# Learning from mutants: a minibinder for the chi subunit of DNA polymerase III

The target is the chi subunit of DNA polymerase III from Pseudomonadota, part of the machinery that copies bacterial DNA. The binder is a minibinder of 63 residues.

Target sequence: MTAPIAFYHTLGDTPASLEGVLPALLEKALKGGNRVLLITPTPARQQRLDEWLWTYAEAAFLPHGKPEDPKATAQPVLIAHAEEDLARHLDNRIPLVLAGAESVLPAITGSNVPRVLYMFTASTADVERGRTLFKQLKGQGHAMSYHQQTATGWQQKA

Starting binder sequence: VIRLESADPSILKATAVIGYPGHGYLKVYYRDGRRKYGMADYDPKTETFVLLKDPSVRLRVRR

Here is the predicted structure of the unmutated complex.
Amino acid sequence: MTAPIAFYHTLGDTPASLEGVLPALLEKALKGGNRVLLITPTPARQQRLDEWLWTYAEAAFLPHGKPEDPKATAQPVLIAHAEEDLARHLDNRIPLVLAGAESVLPAITGSNVPRVLYMFTASTADVERGRTLFKQLKGQGHAMSYHQQTATGWQQKA
Amino acid sequence: VIRLESADPSILKATAVIGYPGHGYLKVYYRDGRRKYGMADYDPKTETFVLLKDPSVRLRVRR
Repeated sequence: MTAPIAFYHTLGDTPASLEGVLPALLEKALKGGNRVLLITPTPARQQRLDEWLWTYAEAAFLPHGKPEDPKATAQPVLIAHAEEDLARHLDNRIPLVLAGAESVLPAITGSNVPRVLYMFTASTADVERGRTLFKQLKGQGHAMSYHQQTATGWQQKA
Repeated sequence: VIRLESADPSILKATAVIGYPGHGYLKVYYRDGRRKYGMADYDPKTETFVLLKDPSVRLRVRR
């Protein structure tokens, strides 16, 4: 029918707290053999995440880049923003949509991707939007899962 | 993590990892606080990394 969609609900309630969770999630995805298209709401957020993924730990060399970088297609993690033409970057990549970039979801969920990940914070606005979006996507026939961040990792709630 | 030689006195330290054949990732820390990092070409014959975003940044593996 349609691509499965997994929601990831962080414990923090700010965009910065969400970004703090990303390195561990991306490392796990890469260890599983996955390539990721990380979709940010704005170019400013894209640039900040690109820098953060180089600097979150001195010994960290998480492979990543942006579409405008040389040899971008070779990067297992590619960071794009919602205003870009994302279709050309979806081949062999799992899209990870961050809160604020929900406008891309119709195009992403309509494409031939193996699954979609959506990540949002504990802020009231994110939770309300997330609940509405979850019901909408389930009603469209997507297999849904919901993962709550815990002190030690993630717990599937649905 | 590979430590790199720094003949440039403005460089405090530099490290790299090898990725897919012919490339890797490079971090360069300058004494004035500037930092450069990103994907790099790697030549195993010369053991040299060249930063793709700024090819003037080229560094050799420290023996």

The site centers on a target loop running from E58 to K71, flanked by helix residues such as D50, W54, T55 and A74. It mixes aromatic rings (W54, F61), prolines (P63, P70, P76), acids (D50, E58, D69) and lysines (K66, K71).

In the starting design, binder Y25 packs on target W54, F61, P63 and Q75 and hydrogen-bonds to Q75. Binder K53 pairs with D50 and D69, D41 pairs with K71, and L52 packs on P70 and K71.

Nothing here was measured in a laboratory: structures and outcomes alike are computed.

## R to M at position 35, K to R at position 53

Position 35 is on strand 4 and position 53 in a loop. What do these two mutations do to the starting design?

Prediction: the mutant is predicted to bind better, and both mutations are carried forward. R35 has no steady target contact, whereas M35 packs on T55. R53 keeps the salt bridges to D50 and D69. Elsewhere, binder Y37 loses its hydrogen bond to E51. A likely reason the loop tolerates the swap is that arginine keeps lysine's positive charge.

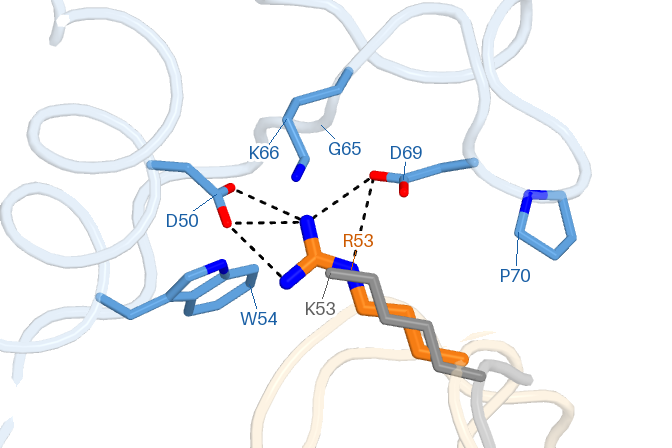
K to R at position 53, near target D50, K66 and D69, with the old side chain gray, the new one orange and target residues blue. In every panel, a dashed line is a polar contact in that particular model; the text follows the consensus of the predictions, so the two can differ.

## G to D at position 19, Y to N at position 37

One mutation falls on strand 2, the other on strand 4. Does the pair help?

Prediction: this mutant is a poorer predicted binder, so the best design so far stays. D19, like G19, has no steady contact. Y37 packs on E51 and W54, while N37 keeps only W54. Asparagine's smaller size may explain the lost contact, but the two effects are not separated.

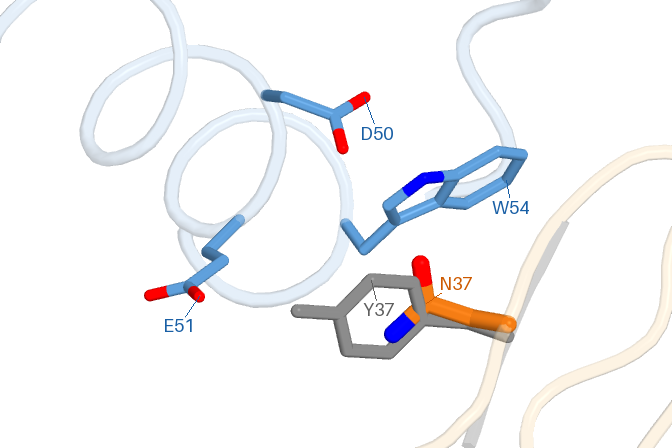
Y to N at position 37, with target D50, E51 and W54.

## G to N at position 38, M to R at position 39, D to E at position 41, L to P at position 52

Three neighbors on strand 4 change, plus one loop residue. Can the interface absorb them?

Prediction: the effect is strongly negative, and none is kept. Before, M39 packs on K71, D41 pairs with K71, L52 packs on P70 and K71, and G38 only grazes W54. Afterward the model no longer places the binder reliably, so new contacts cannot be read. One plausible factor is R39, which would bring positive charge near positive K71.

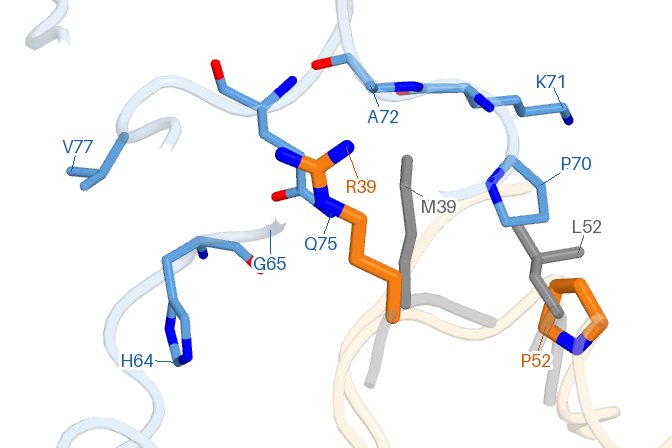
M to R at position 39 and L to P at position 52, laid onto the earlier design's pose, with target P70, K71 and Q75.

## V to R at position 17, G to D at position 19, G to P at position 24, Y to N at position 37

D19 and N37 return, now joined by R17 on strand 2 and P24 on strand 3. Does the company matter?

Prediction: the mutations are predicted to boost binding, and all four are carried forward. The pair D19 and N37 does worse on this same background, so adding R17 and P24 together turns the result around. R17 packs on F61, as V17 does, and P24 has no steady contact. Binder Y20 gains F61 and P63, but M39 loses K71 and V1 loses F61. These mixed changes do not settle the reason.

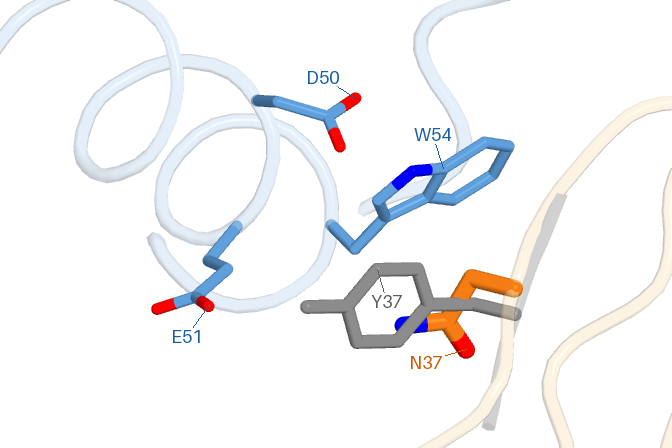
Y to N at position 37 in this mutant, with target D50, E51 and W54.

## Y to W at position 25, G to D at position 38, M to I at position 39, D to S at position 41

Tyrosine gives way to a larger aromatic on strand 3, and three strand 4 residues change. Is this an upgrade?

Prediction: the mutant is far inferior by the score and is dropped. Y25 packs on W54, F61, P63 and Q75 and hydrogen-bonds to Q75; M39 packs on A74 and Q75; D41 pairs with K71. No dependable placement survives the changes. Part of the cost may be S41, which has no charge to offer K71.

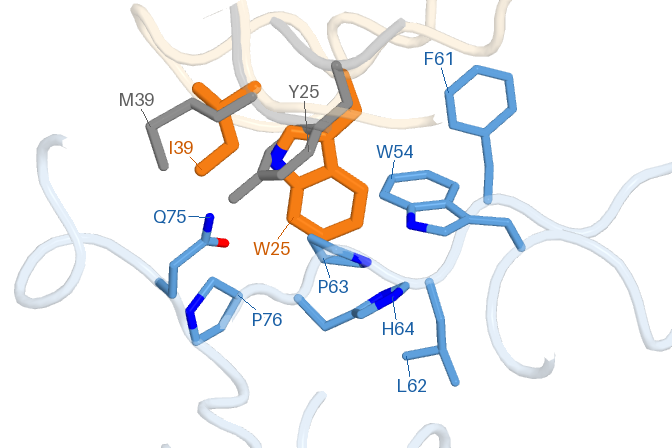
Y to W at position 25 and M to I at position 39, laid onto the earlier design's pose, with target W54, F61, P63 and Q75.

## I to F at position 18, H to N at position 23, R to L at position 62

These positions lie on strand 2, strand 3 and a loop. Which way does the balance tip?

Prediction: this is a better predicted binder, and all three mutations are carried forward. F18 just reaches F61. N23 touches A74 lightly, where H23 packs on K71. L62 has no steady contact, like R62 before it. D19 gains P63 and M39 regains K71, but Y20 loses F61 and P63. Gains and losses offset, so the contacts do not explain the improvement.

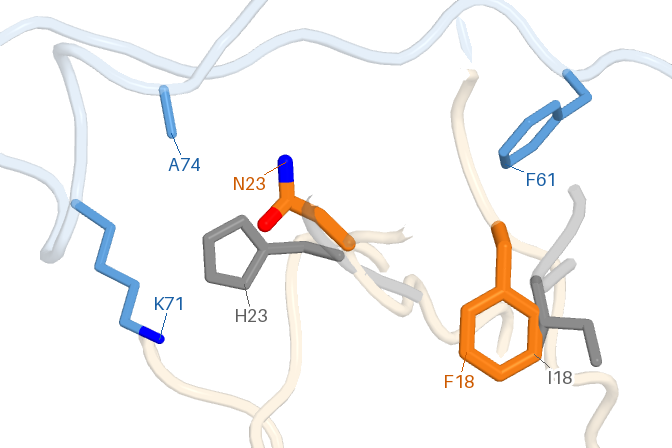
H to N at position 23 and I to F at position 18, with target F61, K71 and A74.

## R to W at position 17, N to F at position 23, M to Y at position 39, D to W at position 41

Four aromatics arrive at once, across three strands. Would more rings suit this site?

Prediction: binding is predicted to diminish greatly, and the best design so far stands. Before, R17 packs on F61 and hydrogen-bonds to the backbone of A59, M39 packs on K71, A74 and Q75, and N23 and D41 make only light contacts. Afterward the docked arrangement is no longer trustworthy. Four bulky side chains may simply be too large to fit together here.

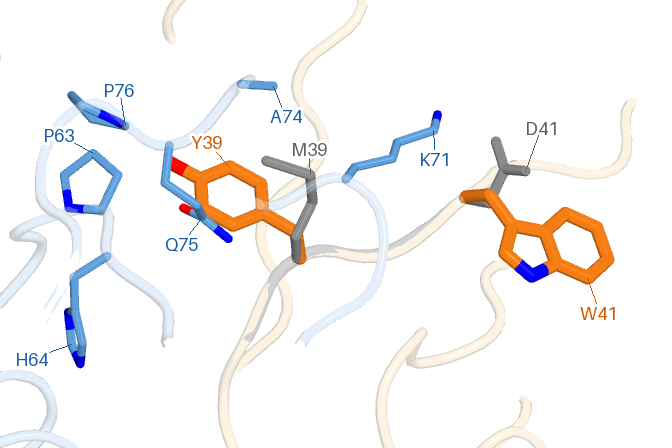
M to Y at position 39 and D to W at position 41, laid onto the earlier design's pose, with target K71, A74 and Q75.

## D to W at position 19, Y to A at position 20, L to V at position 26, M to R at position 35

One side chain grows on strand 2, two shrink, and position 35 returns to arginine. What follows?

Prediction: the predicted effect is positive, and all four are carried forward. D19 packs on P63 alone; W19 packs on L30, F61, P63 and P76. Residues 20 and 26 have no steady contact before or after, and R35 packs on T55 just as M35 does. The broad, nonpolar ring of W19 plausibly suits this greasy patch, though no mutant tests it alone.

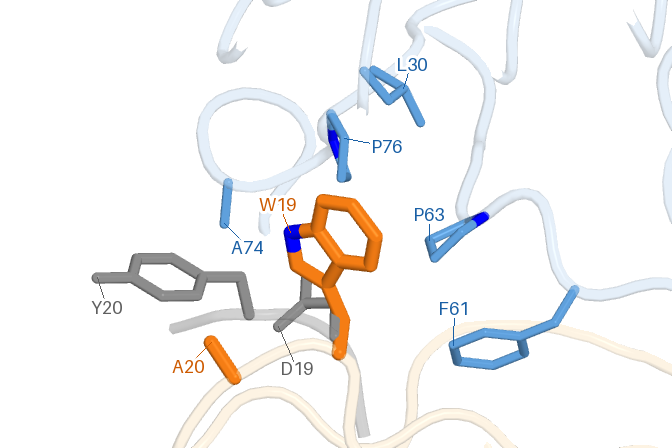
D to W at position 19 and Y to A at position 20, with target L30, F61, P63 and P76.

## R to V at position 17, R to W at position 35

Two arginines are replaced, on strands 2 and 4. Are they needed?

Prediction: the mutant is predicted to bind much worse and is not kept. Yet V17 still packs on F61 and W35 still packs on T55. K27 even gains a hydrogen bond to the backbone of W54, while M39 loses Q75. Such small changes do not account for so large a drop.

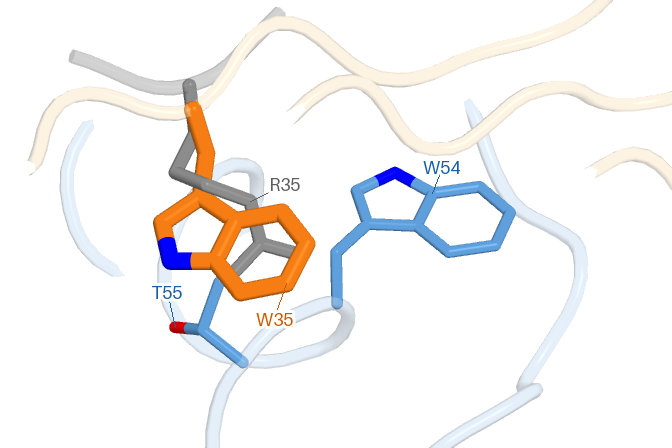
R to W at position 35, with target W54 and T55.

## K to Y at position 27, G to F at position 38

A strand 3 lysine and a strand 4 glycine both become aromatic. Can they?

Prediction: the mutant is a much poorer predicted binder, and neither mutation is kept. K27 packs on W54 and hydrogen-bonds to the backbone of A60; G38 only brushes W54. With both replaced, the model loses its firm placement. Phenylalanine's bulk where glycine had no side chain is one possible cause.

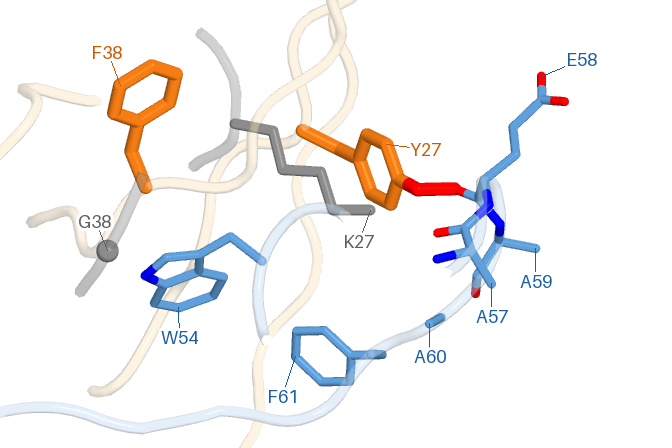
K to Y at position 27 and G to F at position 38, with target W54, A60 and F61.

## W to G at position 19, R to T at position 53

The strand 2 tryptophan and the loop arginine are both cut back. How much do they matter?

Prediction: the mutant is inferior by the score, so both residues stay. W19 packs on L30, F61, P63 and P76, but G19 only skims F61. R53 pairs with D50 and D69; T53 still packs on D69 without a salt bridge. Threonine's lack of charge fits that loss, though the two mutations cannot be ranked.

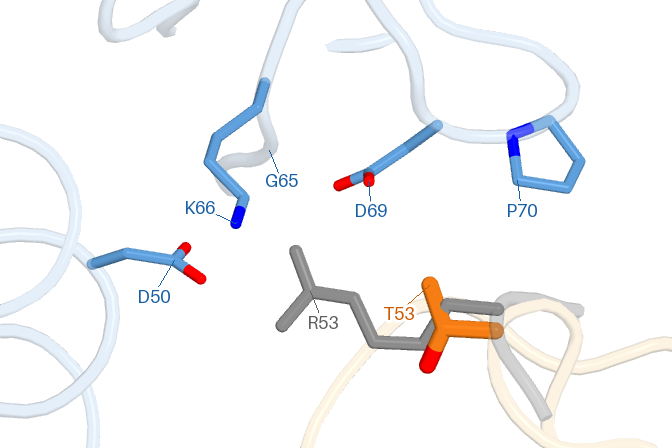
R to T at position 53, with target D50, K66 and D69.

## Y to R at position 25, R to H at position 35, M to N at position 39, R to L at position 53

Polarity and charge shift at four interface positions. Does the site accept it?

Prediction: the effect is strongly negative, and the best design so far remains. Lost from view are Y25's contacts with W54, F61, P63 and Q75, R35's with T55, M39's with K71, A74 and Q75, and R53's salt bridges. The new pose is too uncertain to interpret. Uncharged L53 could not pair with D50 and D69, which may contribute.

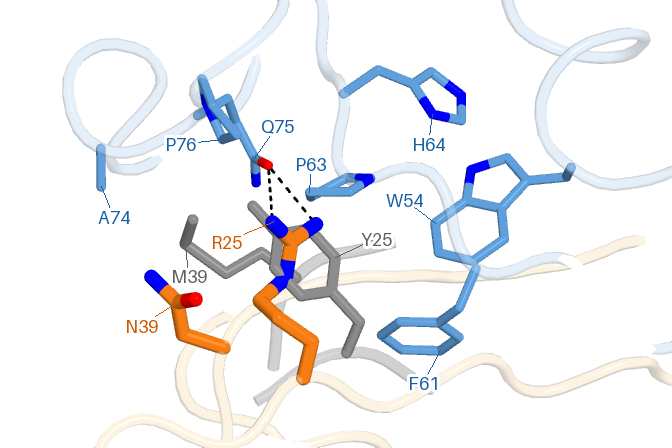
Y to R at position 25 and M to N at position 39, with target W54, F61, A74 and Q75.

## R to V at position 17, R to Y at position 53

Valine returns on strand 2, and the loop arginine becomes tyrosine. Is that a fair trade?

Prediction: binding is predicted to diminish greatly, and neither mutation is kept. V17 still packs on F61, but Y53 merely grazes P70, and the salt bridges to D50 and D69 disappear. W19 loses F61 and R35 loses T55, while K27 gains F61. Tyrosine's missing positive charge probably matters at position 53.

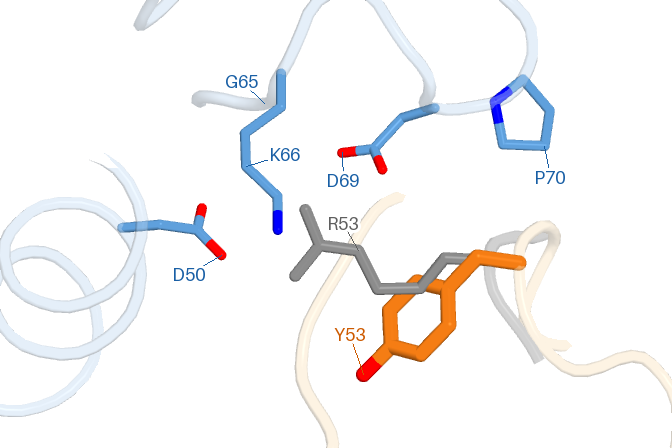
R to Y at position 53, with target D50, D69 and P70.

## R to N at position 17, L to I at position 52

Here strand 2 loses a charge, and a loop leucine becomes its close relative. Is the change small enough?

Prediction: the mutant is predicted to bind worse, so neither mutation is adopted. N17 still packs on F61, and I52 still packs on P70 and K71. The one new feature is binder R53 sitting close to target K66. Repulsion between these like charges may add a cost.

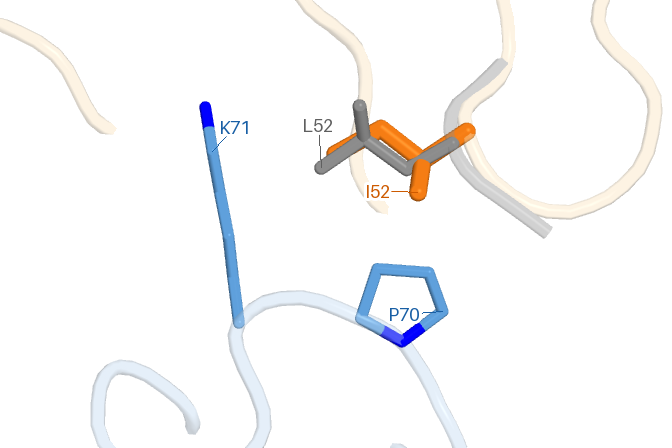
L to I at position 52, with target P70 and K71.

## Y to F at position 25, G to M at position 38, L to D at position 52, R to Q at position 53

The strand 3 ring stays, while strand 4 and the loop change more sharply. Is keeping the ring enough?

Prediction: the mutant is far inferior by the score and is dropped. Y25's hydrogen bond to Q75, L52's packing on P70 and K71, and R53's salt bridges all belong to the earlier pose, and no reliable one replaces it. Phenylalanine lacks the hydroxyl needed for that hydrogen bond, a possible part of the loss.

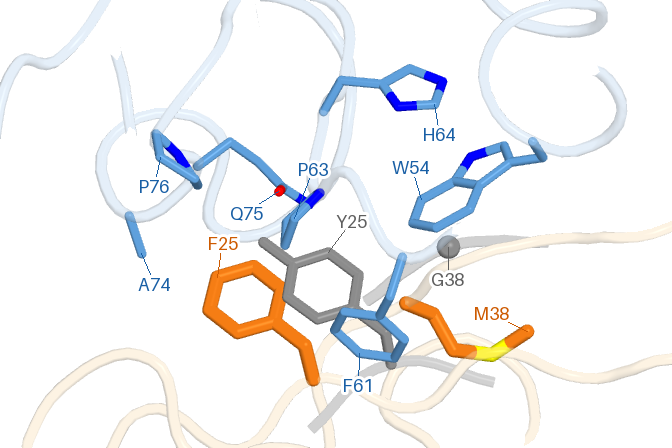
Y to F at position 25 and G to M at position 38, with target W54, F61, P63 and Q75.

## W to G at position 19, P to W at position 24, N to R at position 37, R to T at position 53

G19 and T53 return, joined by changes on strands 3 and 4. Do the additions rescue the pair?

Prediction: the mutant is predicted to bind much worse, and nothing is carried forward. G19 and T53 alone give a smaller drop on the same background, so W24 and R37 together appear to deepen it. P24 had no steady contact, and N37 packed on W54. The modelled pose is now unreliable, so the contacts cannot say why.

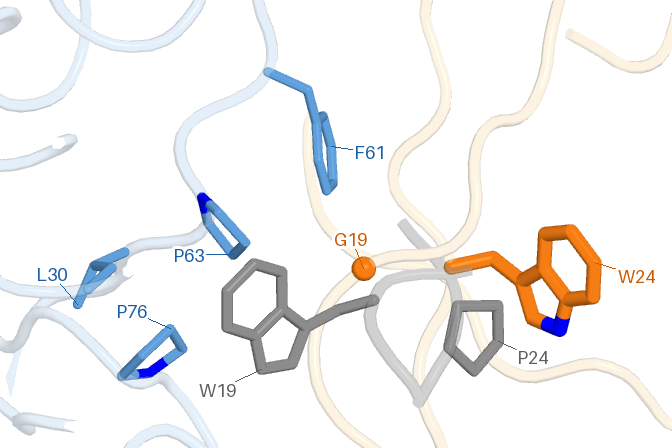
W to G at position 19 and P to W at position 24, with target L30, F61, P63 and P76.

## The overall best

The best design is the mutant that brought in W19, A20, V26 and R35, built on the earlier accepted mutations. It is predicted to bind far better than the starting design.

Final binder sequence: VIRLESADPSILKATARFWAPGNPYVKVYYRDGRRKNGMADYDPKTETFVLLRDPSVRLRVLR

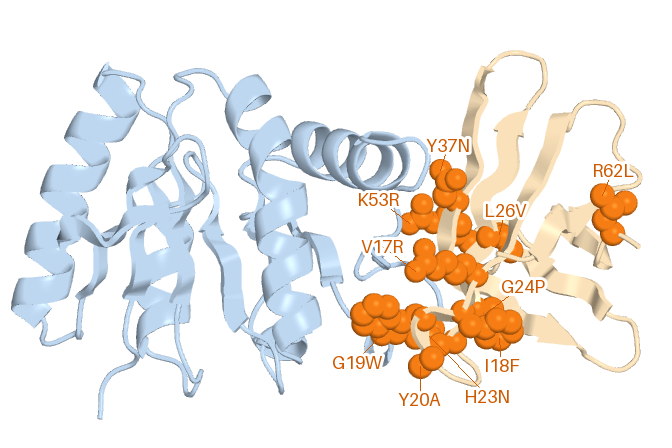
The whole final complex, with the target pale blue, the binder pale orange and the side chains that differ from the start as orange spheres.

## What this target wants from a binder

The predictions favor a broad aromatic at position 19, over L30, F61, P63 and P76, and a tyrosine at position 25, which combines ring packing with a hydrogen bond to Q75. Tryptophan, arginine and phenylalanine at 25 all appear in much poorer mutants, though always with other changes.

Positive charge seems to suit position 53, facing D50 and D69: lysine and arginine both pair there, while every neutral replacement appears in a poorer mutant. Arginine is also favored at 17, although its contact with F61 does not explain why. Lysine at 27 reaches W54 and the backbone of A60.

Around K71, the predictions favor methionine at 39, aspartate at 41 and leucine at 52. Glycine at 38 is best left alone, since every replacement accompanies a large drop. Position 35 is less clear: methionine and arginine both appear in improved mutants. Asparagine at 37 depends on its company.

What to avoid, then, is removing the charge at 53, adding bulk at 38, or changing several contact residues at once. Because mutations came in groups, these remain predicted tendencies, not proven rules.